# A nanobody against an Rrf2 family regulator

The target was an Rrf2 family transcriptional regulator from Candidatus Magasanikbacteria, possibly a single domain of it: MFLINKQVDYAVQFLLVLASLPKKESLSLRIFSQNRNISFLFLQKIARALKAAGFIDASKGVRGGYFLKVDSQEITLKTVVEALEGKYNALACMKDSYDCPVTQLCLSKNVLSQVQMDILHTMEKYTLSKMATYK

The binder began as this nanobody: QVQLVESGGGLVQAGGSLRLSCAASGFTFSIPSMWWYRQAPGKEREWVAAILIFNGDTWYADSVKGRFTISRDNAKNTVYLQMNSLKPEDTAVYYCNVSSISSSGGRQSYWGQGTQVTVSA

Computed backbone of the complex, before any changes:
Amino acid sequence: MFLINKQVDYAVQFLLVLASLPKKESLSLRIFSQNRNISFLFLQKIARALKAAGFIDASKGVRGGYFLKVDSQEITLKTVVEALEGKYNALACMKDSYDCPVTQLCLSKNVLSQVQMDILHTMEKYTLSKMATYK
Amino acid sequence: QVQLVESGGGLVQAGGSLRLSCAASGFTFSIPSMWWYRQAPGKEREWVAAILIFNGDTWYADSVKGRFTISRDNAKNTVYLQMNSLKPEDTAVYYCNVSSISSSGGRQSYWGQGTQVTVSA
């Protein structure tokens, strides 16, 4: 499964827009979806995941909408991917709950564990505020 | 220091047009967005239109979609709100806002003083 997909892409776009709102303002999913070819149901799924991760919260009142709950430096590409897709594992045997029957003899696990750590480290470098600096 | 100056407000008959300007100076932000808000007497301030300056993405409130157009002139650091087919319910003080994320992660937000738009029946 490729970790950076349309769901992650739209989540980052939504988070960047929320982070650029005036203080105490919120944006509805209906407004965010203007001029975007994306289903409202798909956006609702993204918003639920981002809210469950503690990145956004729903605004009370007639206008509704969402606002950014944490500072933009507290959100990284890694934490967005984890909120949407779960923790990244290059191999099934690297998952916390997986018992590999050949763990002591598996030479490729050491190399792929290093690749996994490098990928996660790279994704952690990209805070929401850093992602905002790219064009 | 960031400074925002709105202009172009005034009195206009229903069905008429006005063009508001928001001239901005002193930006140090990496990705500014510019927002038009309005506040009618006795009502809460509401957003009207927004533009992300770096890529030109635009959004509109349903009440103005199709009648108002937000645009930019990066050379003058100015954002415009073209208001066509004006209605009495568009009467409000219109405010320009600039918001951005700083590289240190803080949110920066600035408001102009506002410009009055009055639409007579």

The site centred on the target's helical stretch from Val17 to Ser20 and the loop that follows, flanked by helices carrying Arg36, Gln73 and Ala132. Every structure and outcome here is a prediction, with no binding measurement behind it. Numbering runs sequentially along each chain, not by an antibody scheme. Each round was compared with the working design, the best so far.

## The binder's loops around target Ser20

Round 1 made Ser33→Leu + Ser99→Gln + Ser104→Gln, which was predicted to be severely damaging. Binder Ser99, in CDR3, had rested against target Ser20, which Ser33 in CDR1 grazed, while the backbone of Ser104 hydrogen-bonded to target Gln73. The variant had no reliable pose. Larger side chains may have crowded target Ser20.

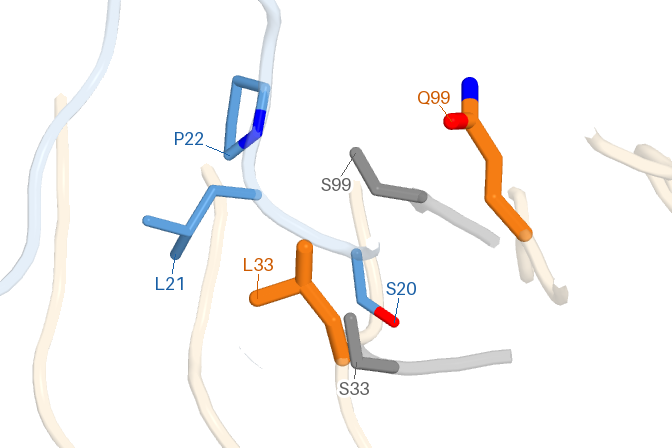
Ser99→Gln and Ser33→Leu beside target Ser20, Leu21 and Pro22, with old side chains gray, new ones orange and target residues blue. Throughout, dashed lines are the polar contacts of just the one model drawn; the text follows the consensus of the predictions, so the two can differ.

In round 2, Ser99→Ala + Ile101→Val + Ser109→Leu was also predicted to do severe damage. Binder Ile101 had lain against target Ala19, Ser129 and Ala132, and Ser109 had brushed target Pro22 and Lys23. No dependable complex emerged. Trimming positions 99 and 101 may have loosened the fit, though the bulkier Leu109 could also have interfered.

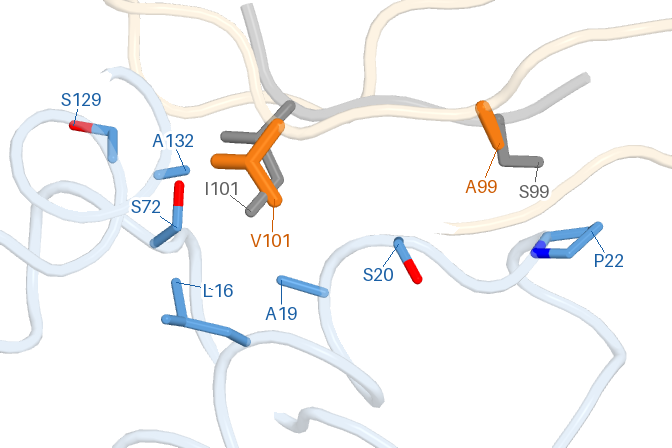
Ile101→Val and Ser99→Ala near target Ala19, Ser20, Ser129 and Ala132.

Round 3 tried Ser99→Tyr + Ser103→Ala, and the prediction was heavily damaging, with placement uncertain. Binder Ser103 had only skimmed target Gln73 and Ser129, so the likelier cause was a large ring where the small Ser99 had met target Ser20.

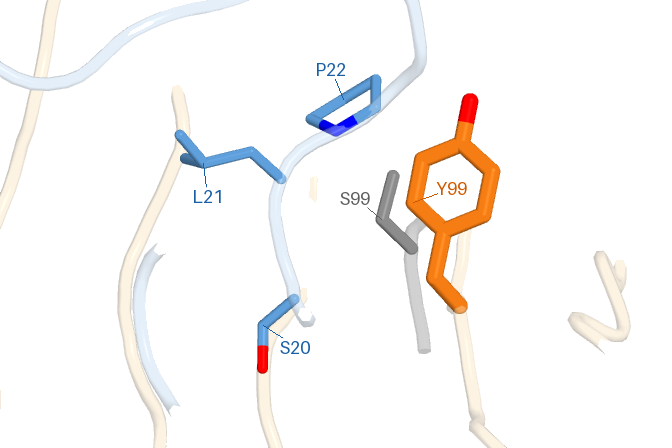
Ser99→Tyr next to target Ser20, Leu21 and Pro22.

Trp35→Glu + Trp59→Val + Ser99→Gly, in round 4, was predicted to be very damaging. Binder Trp35 had covered target Leu21, and Trp59 in CDR2 had spread over target Val17, Ile31, Phe32 and Arg36. Removing both rings took away broad nonpolar surfaces, which may explain why no convincing pose remained. The starting sequence was still the working design.

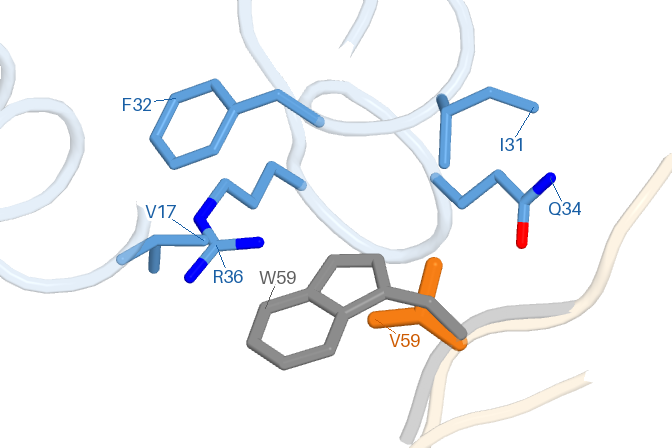
Trp59→Val laid onto the earlier pose, by target Val17, Ile31, Phe32 and Arg36.

## Target Val17 and the end of its helix

Round 5 combined Ser33→Gly + Leu52→Phe + Gly105→Arg and was predicted to be advantageous. Binder Leu52 in CDR2 had made no consistent contact, whereas Phe52 reached target Val17 and Ser20, plausibly filling a gap with its ring. Gly33 still only grazed target Ser20, and Arg105 lost the glycine's backbone hydrogen bond to target Ser72.

The pose shifted too. Binder Phe54 met target Val17 and Trp35 hydrogen-bonded to target Ser20, while Tyr60 lost its backbone bond to target Gln34. All three swaps entered the working design.

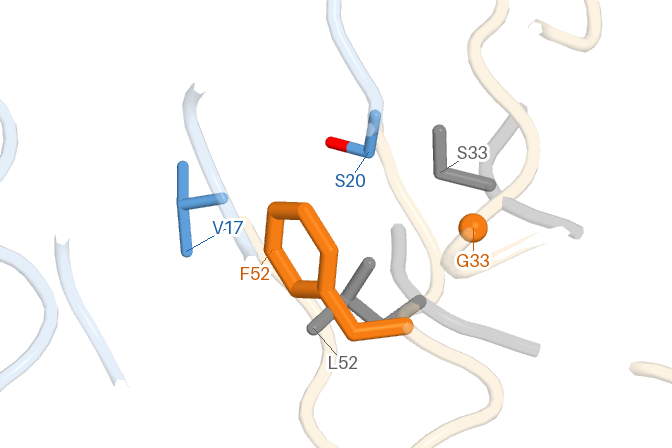
Leu52→Phe and Ser33→Gly with target Val17 and Ser20.

For round 6, Phe52→Ser + Ser99→Met + Ile101→Leu + Ser103→Arg was predicted to be severely damaging. It removed the ring from target Val17, replaced a serine now hydrogen-bonded to the backbone of target Leu21, and reshaped the side chains facing target Ala19 and Gln73. Any of these could account for the lack of a credible pose.

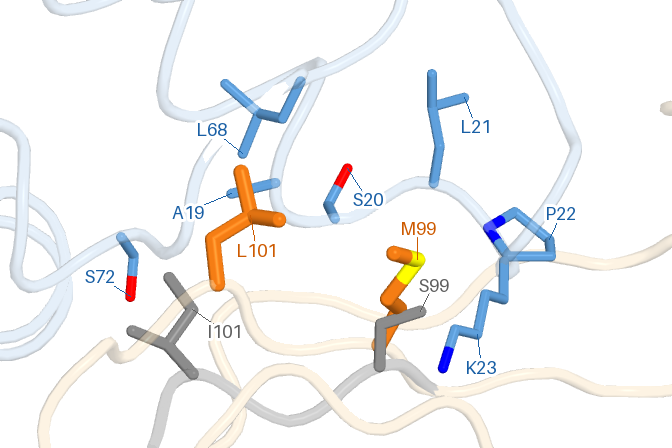
Ile101→Leu and Ser99→Met laid onto the earlier pose, near target Ala19, Ser20, Leu21 and Ser72.

Round 7 brought Ser99→Thr + Ser104→Gly, a pair predicted to be advantageous. Binder Thr99 hydrogen-bonded to the backbones of target Ser20 and Leu21 and nestled against both. Threonine keeps serine's hydroxyl and adds a methyl, which may suit a helix end where backbone carbonyls lie exposed. Gly104 made a backbone bond to target Gln73 that Ser104 had no longer held, and binder Arg107 gained bonds to the backbones of target Leu18 and Ala19. Both swaps were kept.

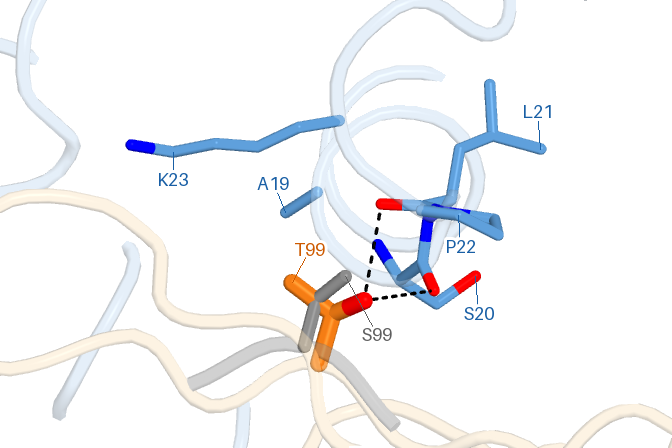
Ser99→Thr alongside target Ser20, Leu21 and Pro22.

Heavy damage was predicted for round 8, Trp35→Phe + Ser102→Thr. Binder Phe35 still lay against target Ser20 and Leu21, but without tryptophan's ring NH it could not hydrogen-bond to Ser20. Binder Pro32 also left target Ala19 and Ala132. Position 102 was marginal before and after, which points tentatively to the smaller ring as the problem.

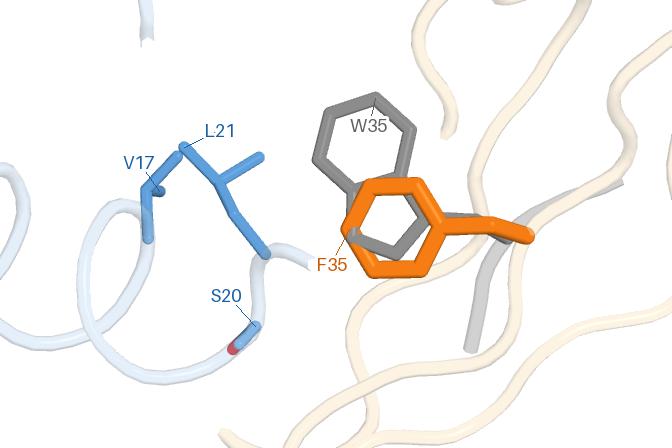
Trp35→Phe by target Val17, Ser20 and Leu21.

Round 9, Ser30→Ile + Phe52→Val + Phe54→Leu + Thr99→Tyr, was predicted to be badly damaging and gave no trustworthy pose. Both binder phenylalanines had contacted target Val17, with Phe54 also reaching target Gln13, Leu16 and Ala132. Smaller residues probably covered this patch less well, while tyrosine again put bulk beside target Ser20. Binder Ser30 had been peripheral.

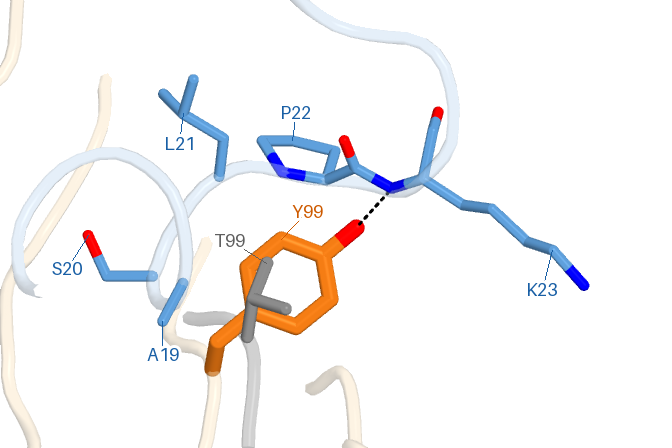
Thr99→Tyr near target Ser20, Leu21 and Pro22.

## The binder's aromatic face and the target's Leu21 loop

In round 10, Phe54→Trp + Trp59→Ser + Gly104→Tyr + Ser109→Glu was predicted to be severely damaging, with no reliable placement. Binder Trp59 had spanned target Val17, Leu27, Ile31, Phe32, Asn35 and Arg36, far more than serine could cover. The other swaps enlarged residues facing target Leu16, Gln73 and Lys23, so the cause remained unresolved.

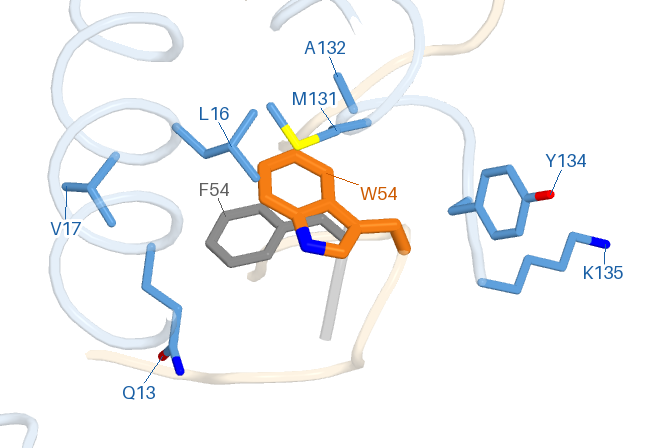
Phe54→Trp laid onto the earlier pose, among target Gln13, Leu16, Val17 and Ala132.

Round 11 paired Trp35→Lys + Ser109→Phe, again with a strongly damaging prediction. Flexible, charged lysine was probably a poor substitute for the flat ring against target Ser20 and Leu21. Phenylalanine, for its part, lacked the hydroxyl with which binder Ser109 had bonded to the backbone of target Lys23. The variant could not be placed with confidence.

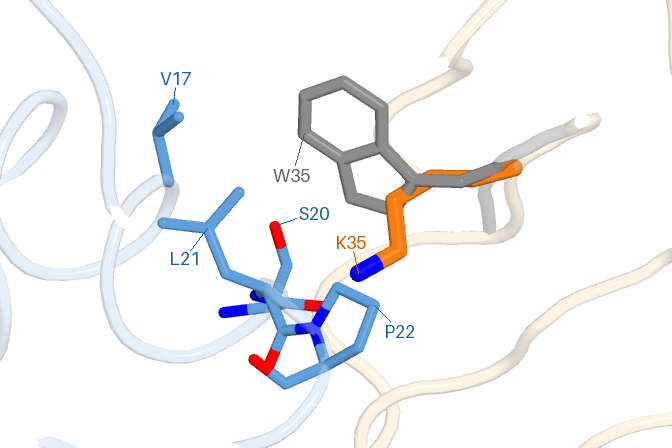
Trp35→Lys laid onto the earlier pose, near target Ser20, Leu21 and Pro22.

Phe52→Tyr + Asn97→Ile + Arg107→Trp followed in round 12 and was predicted to be highly damaging. Binder Arg107 had hydrogen-bonded to the backbones of target Leu18, Ala19 and Leu21. Trp107 kept only the Leu21 bond, though it leaned on target Lys23 and Leu68. Arginine's several donors likely suit these clustered carbonyls better. Binder Tyr52 also left target Val17, and Ile97 had a weaker hold on target Pro22 than asparagine had.

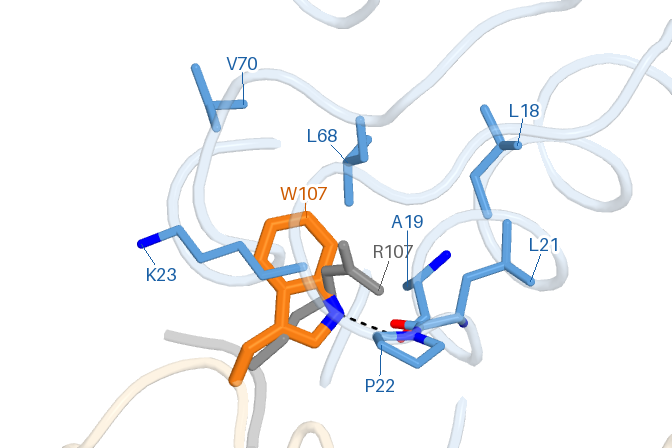
Arg107→Trp with target Leu18, Ala19, Leu21, Lys23 and Leu68.

The prediction for round 13, Ser30→Met + Thr99→Leu + Ile101→Gln, was severely damaging. Leucine was bulkier than binder Thr99 and lacked its hydroxyl, while glutamine put a polar group where Ile101 had fitted among target Ala19, Ser72, Leu128, Ser129 and Ala132. Either might explain why no firm pose was found.

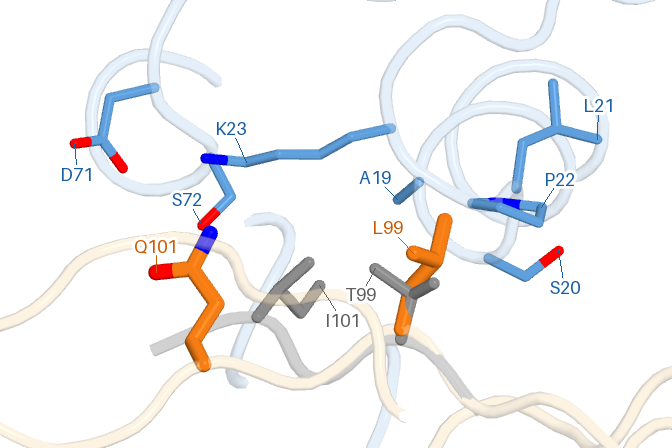
Ile101→Gln and Thr99→Leu laid onto the earlier pose, by target Ala19, Ser20, Leu21 and Ser72.

Round 14 restored two starting residues, Phe52→Leu + Thr99→Ser, and was predicted to be very damaging. Binder Leu52 still reached target Val17, but Ser99 lost threonine's hydrogen bonds and only skirted target Ser20, Leu21 and Pro22. A hydroxyl alone was apparently not enough in this setting, although the loss of the ring at 52 may have contributed.

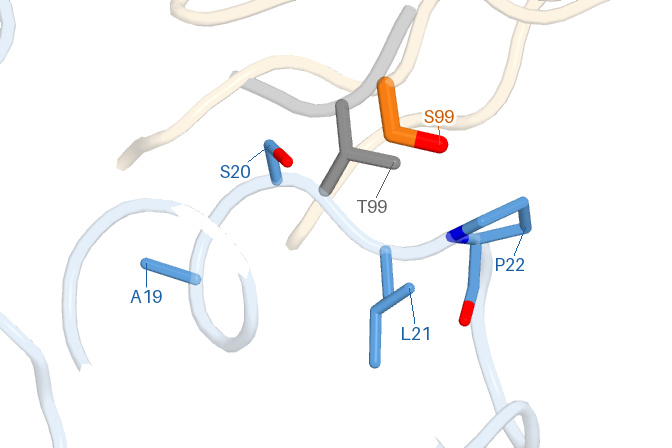
Thr99→Ser beside target Ser20, Leu21 and Pro22.

## The rim at target Arg36, Gln73 and Thr133

Round 15 introduced Ser30→Pro + Pro32→Val + Gly33→Ser + Asn55→Asp, predicted to be advantageous. Binder Pro30 settled against target Thr133, which serine had hardly reached. Val32 kept contact with target Ser20 and Ala132, and Ser33 hydrogen-bonded to the backbone of target Ser20, even as Trp35 lost its bonds to that residue.

Binder Asp55 formed a salt bridge with target Arg36, which the neutral asparagine had only brushed. Charge pairing and a closer CDR1 fit were both plausible contributors, and all four swaps joined the working design.

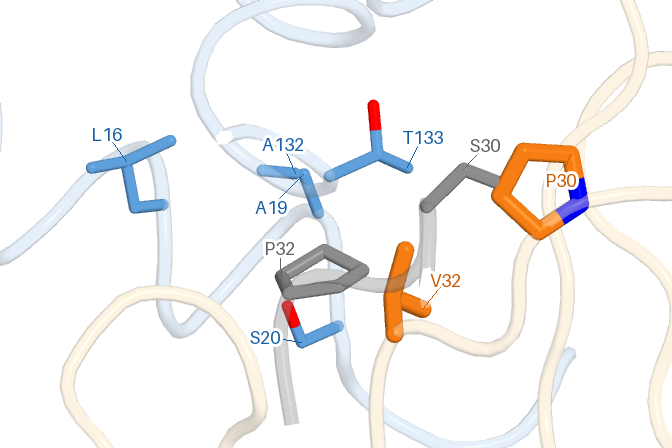
Pro32→Val and Ser30→Pro near target Ser20, Ala132 and Thr133.

In round 16, Ser100→Thr + Arg105→Gly + Gly106→Arg was predicted to be tolerated, with essentially no change. Binder Gly105 regained its backbone bond to target Ser72, while Ser103 lost one to target Gln73. Position 100 stayed out of steady contact and 106 still grazed target Asp71. These side chains seemed to matter little, and the working design stood.

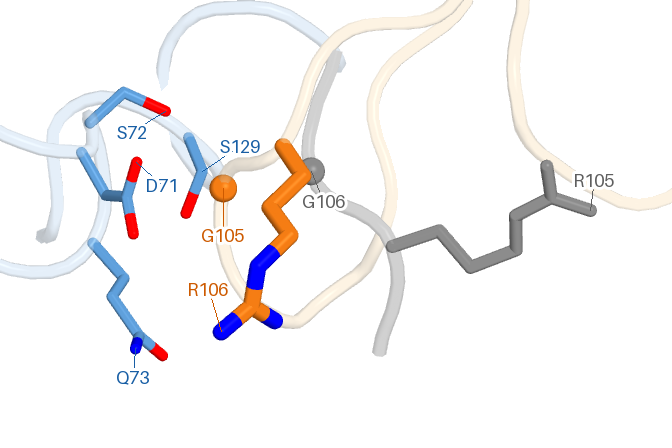
Arg105→Gly and Gly106→Arg, with the old binder laid onto the new pose, near target Asp71, Ser72 and Gln73.

Pro30→Ser + Val32→Ile + Thr99→Val, in round 17, was predicted to be tolerated and about neutral, so it was not adopted. Binder positions 30 and 32 kept their partners. Thr99 had only lightly touched the target since round 15, and the similarly shaped Val99 sat against target Ser20 and Pro22. A compact, branched shape thus seemed more important here than the hydroxyl.

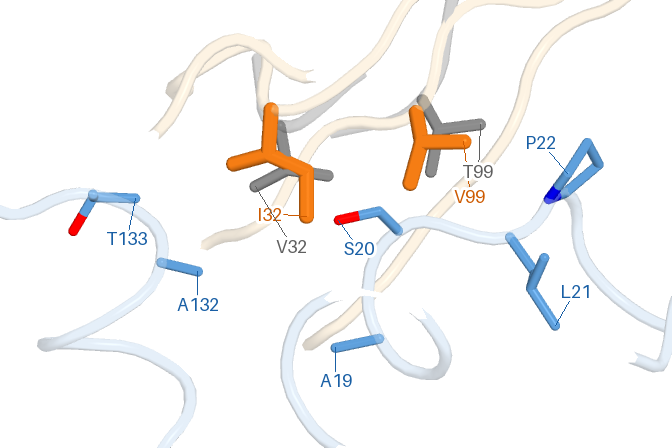
Val32→Ile and Thr99→Val with target Ser20, Pro22 and Ala132.

## The whole interface

The best design came from round 15, carrying Ser30→Pro + Pro32→Val + Leu52→Phe + Asn55→Asp + Ser99→Thr + Ser104→Gly + Gly105→Arg. It was predicted to be far better than the start, with a confidently modelled interface.

Its sequence was: QVQLVESGGGLVQAGGSLRLSCAASGFTFPIVSMWWYRQAPGKEREWVAAIFIFDGDTWYADSVKGRFTISRDNAKNTVYLQMNSLKPEDTAVYYCNVTSISSGRGRQSYWGQGTQVTVSA

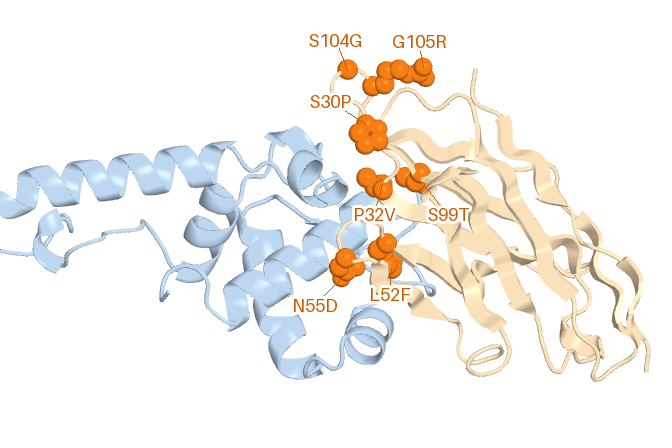
The final complex, with the target pale blue, the binder pale orange and side chains that differ from the start as orange spheres.

Because swaps always came in groups, single-position preferences are inferences. The predictions favored aromatic cover for the target's nonpolar face: binder Phe52, Phe54 and Trp59 around target Val17, and Trp35 over target Leu21 and Pro22. Near target Ser20 they favored a small residue at binder position 33 and compact, branched threonine or valine at 99.

They also favored binder Ile101 toward target Ser129, hydrogen-bond donors at Arg107 and Ser109 for the target backbone from Leu18 to Lys23, and acidic Asp55 and Asp57 opposite target Arg36. Binder positions 30, 32, 100, 105 and 106 allowed some variation. The changes to avoid, on these predictions, were shrinking the aromatic residues, placing a charge at 35, putting long or bulky side chains at 99, and giving up Ile101 or Arg107.